# A minibinder against a bacterial transcriptional regulator

A phenylalanine on one helix of the target, a bacterial transcriptional regulator, is the landmark of this site. Nearby, a proline-containing loop leads into another helix.

Target sequence: MRILLVEDDRQISDFISKGLIQANFVVDQAEDGETGLYLARQNLYDAAIIDLMLPVLDGLSLIESLRKDKIKTPVIILSAKRSVDDRIRGLERGGDDYLVKPFIFVELLARLHALIRRTSGVLEPTSLSYADLSMDLLKRQVVRSGEVIELQPREFALLEYLLRNAERVLSKTLILERIWDYRFDPQTNVIDVLVSRLRSKVDRDFPYKLIHTIRGVGYVLKISA

Starting minibinder, 63 residues: SDDWQKMLMLATNIKLYLKTTEDKDALRKFLRRAREYANTREPEARRAALEVIEAAEREVEGR

Binder helix 1 lies across that phenylalanine, target Phe15, while helix 2 faces the target stretch from Pro102 to Glu107. All structures and binding effects described here are computed, not measured. Each trial makes one replacement in the parent, the best design so far, and is judged against it.

## Across both binder helices

Q: Binder Arg33, on helix 2, hydrogen-bonds to the backbone of target Pro102 and forms a salt bridge with target Glu107. If we introduce Arg33Ile, should we expect the binder to improve?

A: No, expect a large decline. No reliable binding arrangement emerges. Isoleucine has neither a charge nor a side-chain hydrogen-bond donor, so the loss of both polar links is the likely cause.

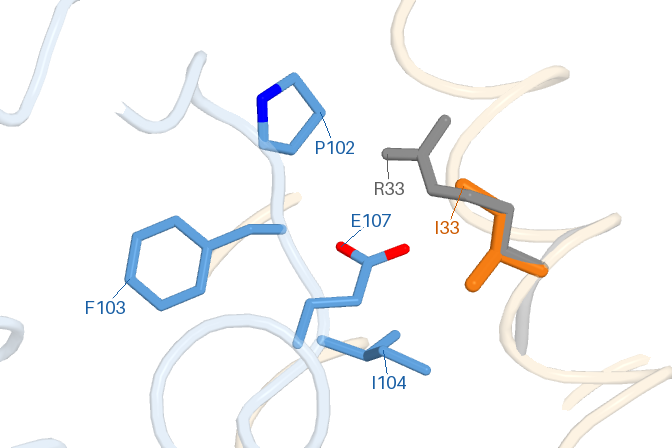
Arg33Ile laid onto the parent's pose, with the old side chain gray, the new one orange, and target Pro102, Phe103, Ile104 and Glu107 blue. These views use one predicted model apiece and draw its polar contacts as dashes; the text goes by what most predictions agree on, which may be fewer bonds.

Q: Binder Thr12, on helix 1, rests against target Phe15. Is binding worse or better with Thr12Ile?

A: Neither; predicted binding is about the same, and the parent stays. The binder shifts, with isoleucine still against Phe15. Extra hydrophobic surface here apparently adds little.

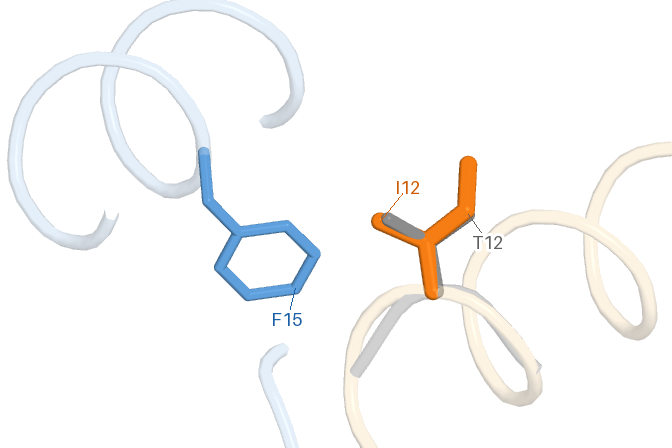
Thr12Ile beside target Phe15, with the parent laid onto the new pose.

Q: Binder Met9, on helix 1, sits against target Phe15 and Phe105. How would you rate Met9Gln?

A: Harmful, most likely. The binder adopts a different pose, in which Gln9 meets target Val56. Glutamine is about as long as methionine, but its polar amide is probably a poor partner for the two aromatic rings.

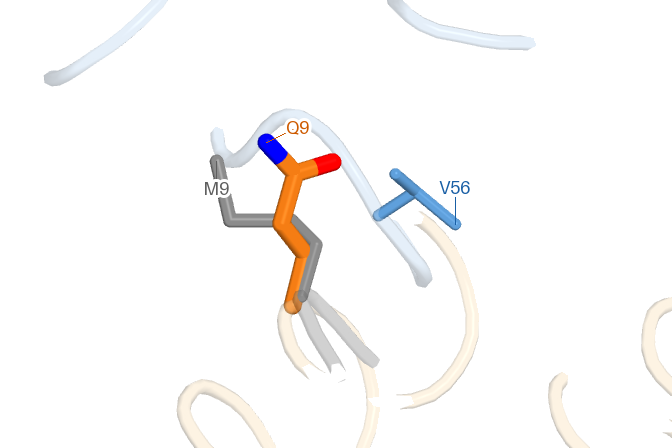
Met9Gln and target Val56, with the parent laid onto the new pose.

Q: Binder Thr12 offers target Phe15 a small, uncharged side chain. If we introduce Thr12Glu, should we expect an improvement?

A: Yes, improvement is expected, and this variant becomes the parent. Glu12 keeps the Phe15 contact and adds a salt bridge with target Lys18. Since isoleucine touches the same ring without benefit, the charge pairing probably explains the gain.

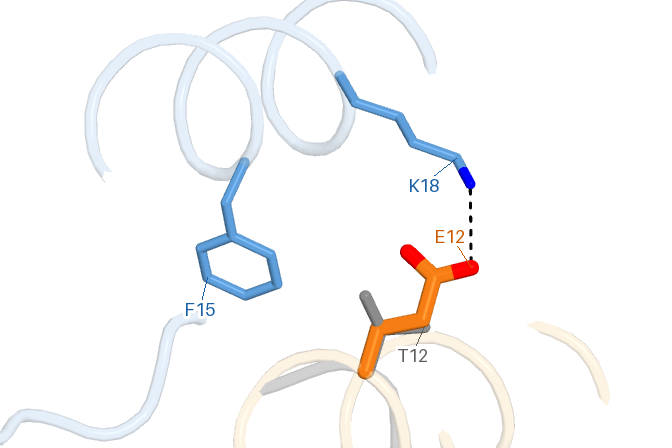
Thr12Glu with target Phe15 and Lys18, the parent overlaid on the new pose.

## The aromatic side chains of helix 2

Q: In this parent, binder Tyr37 leans on target Val106. Is binding worse or better with Tyr37Met?

A: Worse, by prediction. Met37 still reaches Val106, and the binder shifts so that its Lys6 touches that valine too. A flexible chain may support this edge of the interface less well than a broad, rigid ring.

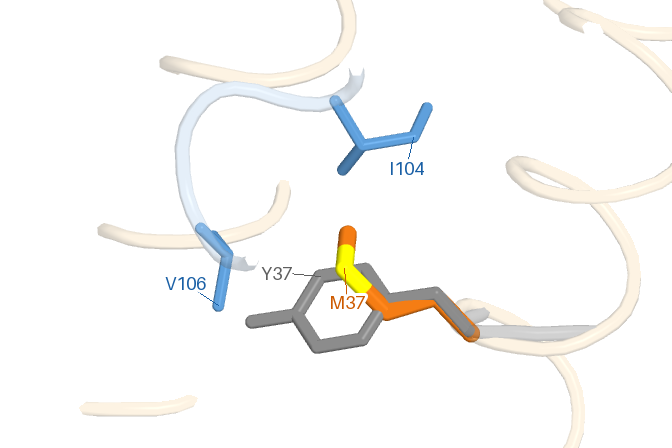
Tyr37Met near target Ile104 and Val106, with the parent laid onto the new pose.

Q: Binder Phe30 covers Pro102, Phe103 and Ile104 of the target loop. How does Phe30Asp rate as a change to binding?

A: Very harmful, most likely. The variant cannot be placed on the target with confidence. Aspartate removes a large nonpolar surface and brings a charge that is costly to bury, which presumably suits this hydrophobic stretch badly.

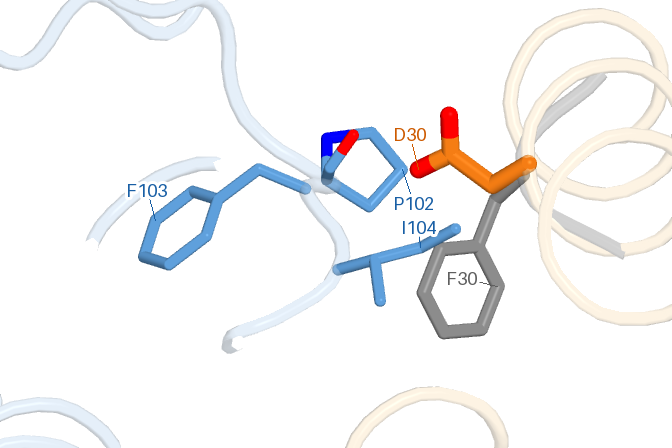
Phe30Asp laid onto the parent's pose beside target Pro102, Phe103 and Ile104.

## The middle of helix 1 and the helix 2 edge

Q: Binder Glu12 touches target Phe15 and pairs with target Lys18. Should we expect Glu12Lys to improve the binder?

A: No, expect a decline. Lys12 only grazes Phe15, the pose shifts, and binder Met9 loses contact with target Gly19. Reversing the charge removes the salt bridge and may add repulsion from Lys18.

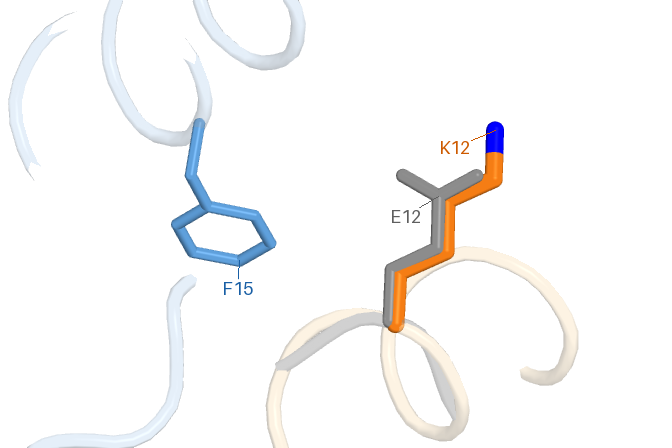
Glu12Lys beside target Phe15, with the parent overlaid on the new pose.

Q: Binder Leu10, on helix 1, just brushes target Ile104. Is binding worse or better with Leu10Val?

A: Far worse, according to the prediction. Val10 makes no consistent target contact, but losing so light a touch hardly explains the drop. Valine is shorter and less favorable in helices, so it may disturb the binder's own structure.

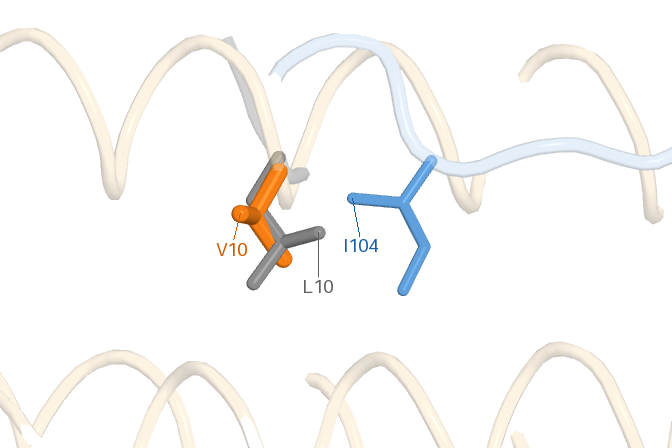
Leu10Val near target Ile104.

Q: Back on helix 2, the ring of binder Tyr37 lies against target Val106. How would you rate Tyr37Asn?

A: Harmful, most likely. Asn37 contacts target Ile104 instead of Val106. A short polar amide probably covers this nonpolar patch poorly, and together with the methionine result it suggests that the ring is useful here.

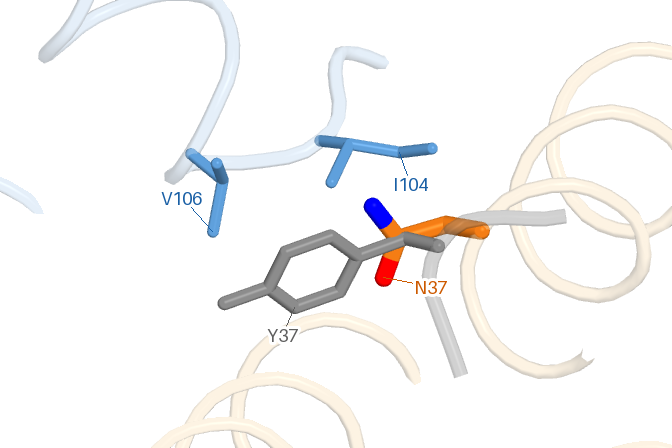
Tyr37Asn with target Ile104 and Val106.

## Facing the target loop

Q: Binder Asn13, on helix 1, sits against target Phe15 and Ile104 and hydrogen-bonds to the backbone of target Phe103 and Phe105. If we introduce Asn13Trp, should we expect an improvement?

A: No, expect a steep decline. The modelling finds no trustworthy bound arrangement. Asparagine's compact amide can both donate and accept hydrogen bonds. Tryptophan cannot reproduce that pairing and is probably too large for the space.

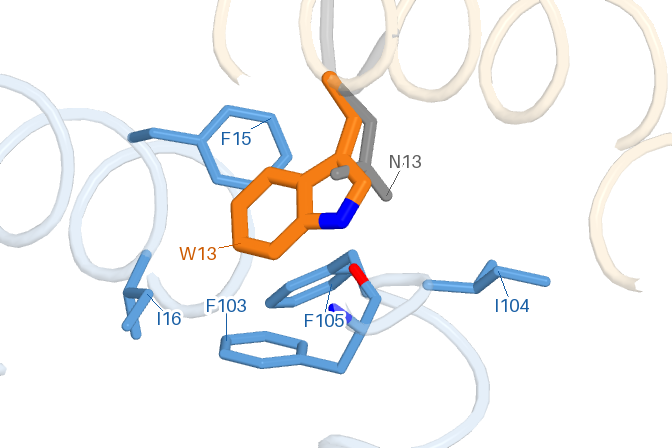
Asn13Trp laid onto the parent's pose among target Phe15, Ile16, Phe103, Ile104 and Phe105.

Q: Binder Ala26, on helix 2, touches target Pro102. Is binding worse or better with Ala26Phe?

A: Much worse, as predicted. Phe26 reaches target Lys101 as well as Pro102, but the binder shifts. Its Lys6 and Thr20 gain contacts with target Val106 and Gln11, respectively, and its Tyr17 trades packing against target Phe103 for a hydrogen bond to that residue's backbone. Meanwhile, binder Met9 leaves target Phe15, and binder Asn13 loses its bond to Phe103. The added bulk seems to lever helix 1 out of place, at a cost the new contacts do not repay.

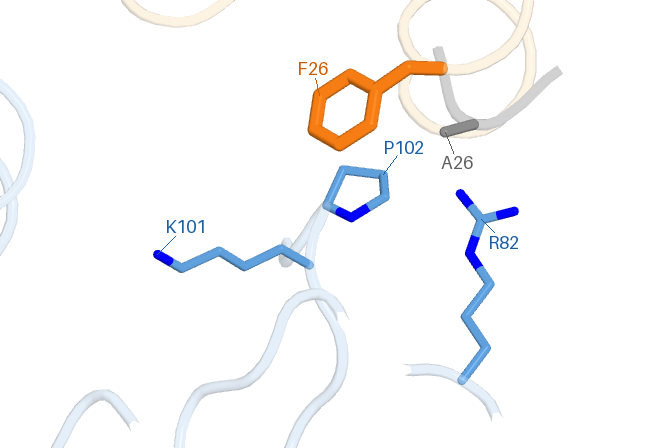
Ala26Phe with target Arg82, Lys101 and Pro102.

## Helix 1 and the binder's loops

Q: Binder Met9 lies among target Phe15, Lys18, Gly19 and Phe105 in this parent. How does Met9Phe rate?

A: Beneficial, most likely, and it is carried forward. Phe9 meets the same target residues, although binder Glu12 loses its contact with Phe15. A rigid ring plausibly fills the space over the tiny glycine more fully while complementing the neighboring aromatics.

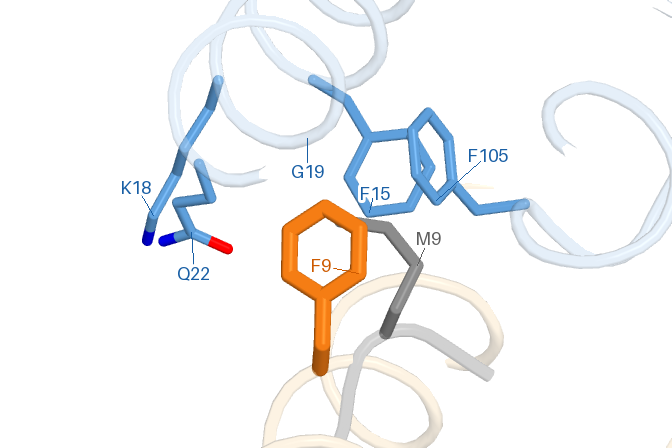
Met9Phe among target Phe15, Lys18, Gly19, Gln22 and Phe105.

Q: Binder Asp2, in the loop at the start of the chain, has no lasting contact with the target. Should we expect Asp2Ile to improve the binder?

A: No, expect no meaningful change, so the parent keeps Asp2. Isoleucine finds no stable partner either, which suggests that this position lies outside the interface.

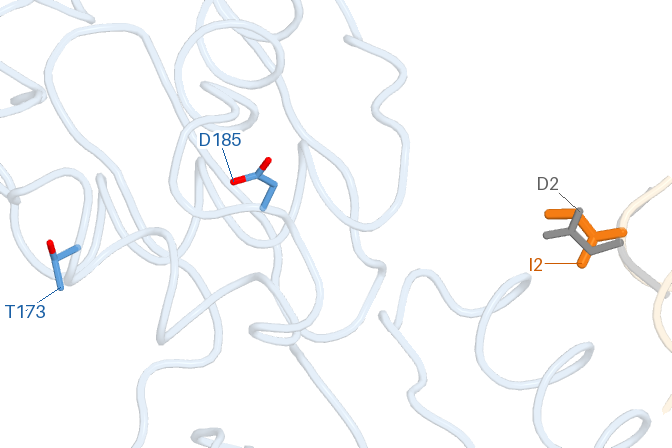
Asp2Ile, shown with target Thr173 and Asp185.

Q: Binder Asn13 still touches target Phe15 and Ile104 and bonds to the target backbone at Phe103 and Phe105. Is binding worse or better with Asn13Asp?

A: Far worse in the prediction, which yields no dependable pose. Aspartate is nearly the same shape, but it is charged and lacks the amide's donor group. Alongside the tryptophan result, this suggests that the position needs the amide's hydrogen-bonding pattern as well as its size.

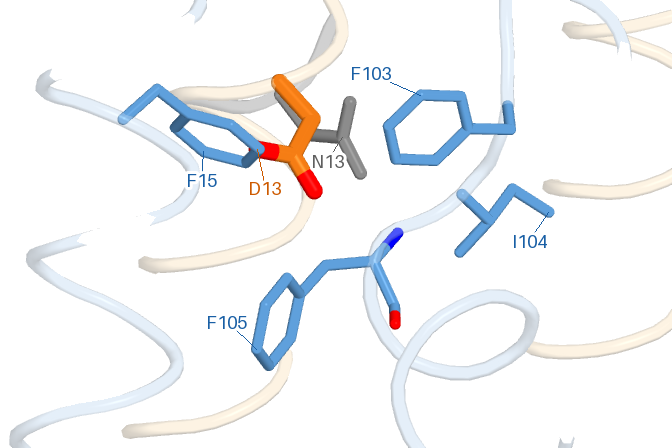
Asn13Asp laid onto the parent's pose with target Phe15, Phe103, Ile104 and Phe105.

Q: Binder Arg41, in the loop after helix 2, makes no regular contact with the target. How would you rate Arg41Phe?

A: Beneficial, most likely, and the variant becomes the parent. Phe41 has no persistent target contact either, so the contacts do not explain the gain. An effect on the binder's own loop is one possibility.

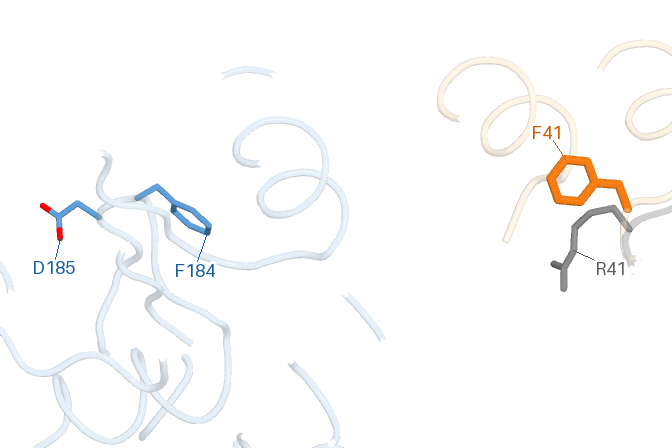
Arg41Phe, shown with target Phe184 and Asp185.

Q: Binder Phe9 nestles against target Phe15, Lys18, Gly19 and Phe105. If we introduce Phe9Thr, should we expect an improvement?

A: No, expect a large decline. Thr9 keeps no stable hold on the target. Binder Asn13 also loses contact with target Ile104, as does binder Ala26 with target Pro102. Threonine is probably too short and polar for this patch, consistent with glutamine faring worse than methionine.

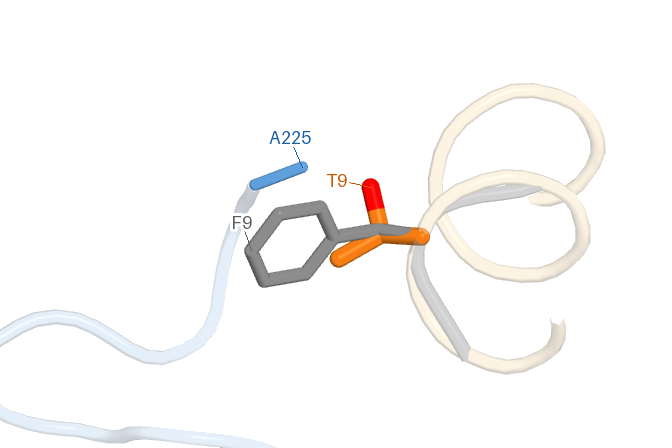
Phe9Thr and target Ala225, with the parent laid onto the new pose.

Q: Binder Leu10 makes only glancing contact with target Ile104. Is binding worse or better with Leu10Phe?

A: Worse, by prediction. Phe10 does not engage the target consistently, and binder Ala26 parts from target Pro102. Since both a smaller and a larger hydrophobic residue lose ground, leucine may fit the binder's own packing best, though the target contacts cannot establish this.

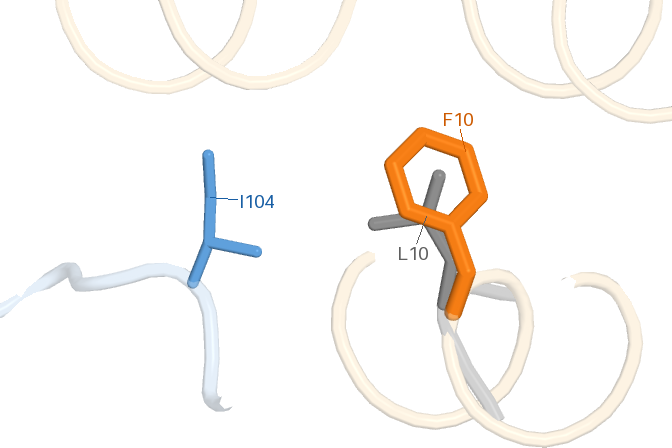
Leu10Phe near target Ile104.

## The interface as a whole

The best design carries Thr12Glu, Met9Phe and Arg41Phe. It is predicted to bind far better than the start, and its interface is modelled with confidence.

Final sequence: SDDWQKMLFLAENIKLYLKTTEDKDALRKFLRRAREYANTFEPEARRAALEVIEAAEREVEGR

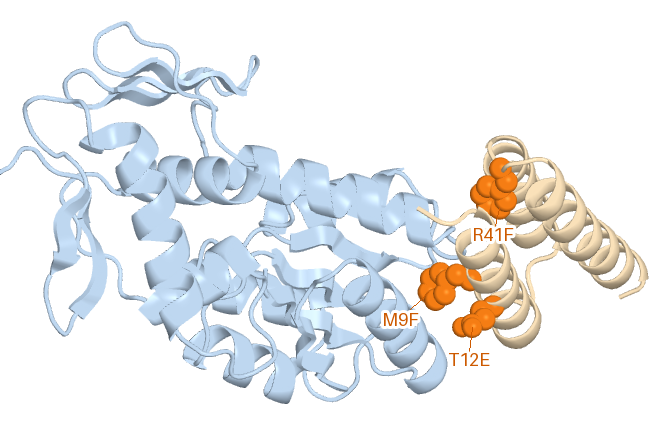
The final complex, with the target pale blue, the binder pale orange, and the side chains that differ from the start as orange spheres.

On binder helix 1, the predictions favor a large hydrophobic residue at position 9, with phenylalanine the best of those tried, against target Phe15, Gly19 and Phe105. They favor glutamate at 12 to pair with target Lys18, and asparagine at 13 to bond with the target backbone at Phe103 and Phe105. Binder Leu16, Tyr17 and Lys19 also line the interface, but no trial tests them.

On helix 2, they favor a small residue at 26 beside target Pro102, phenylalanine at 30 over the target loop, arginine at 33 for target Glu107 and the Pro102 backbone, and tyrosine at 37 against target Ile104 and Val106. Leucine at 10 and phenylalanine at 41 are also preferred, for reasons the contacts leave open.

The predictions argue against polar residues at 9, a positive charge at 12, bulk at 26, and giving up the amide at 13, the polar links at 33 or the rings at 30 and 37.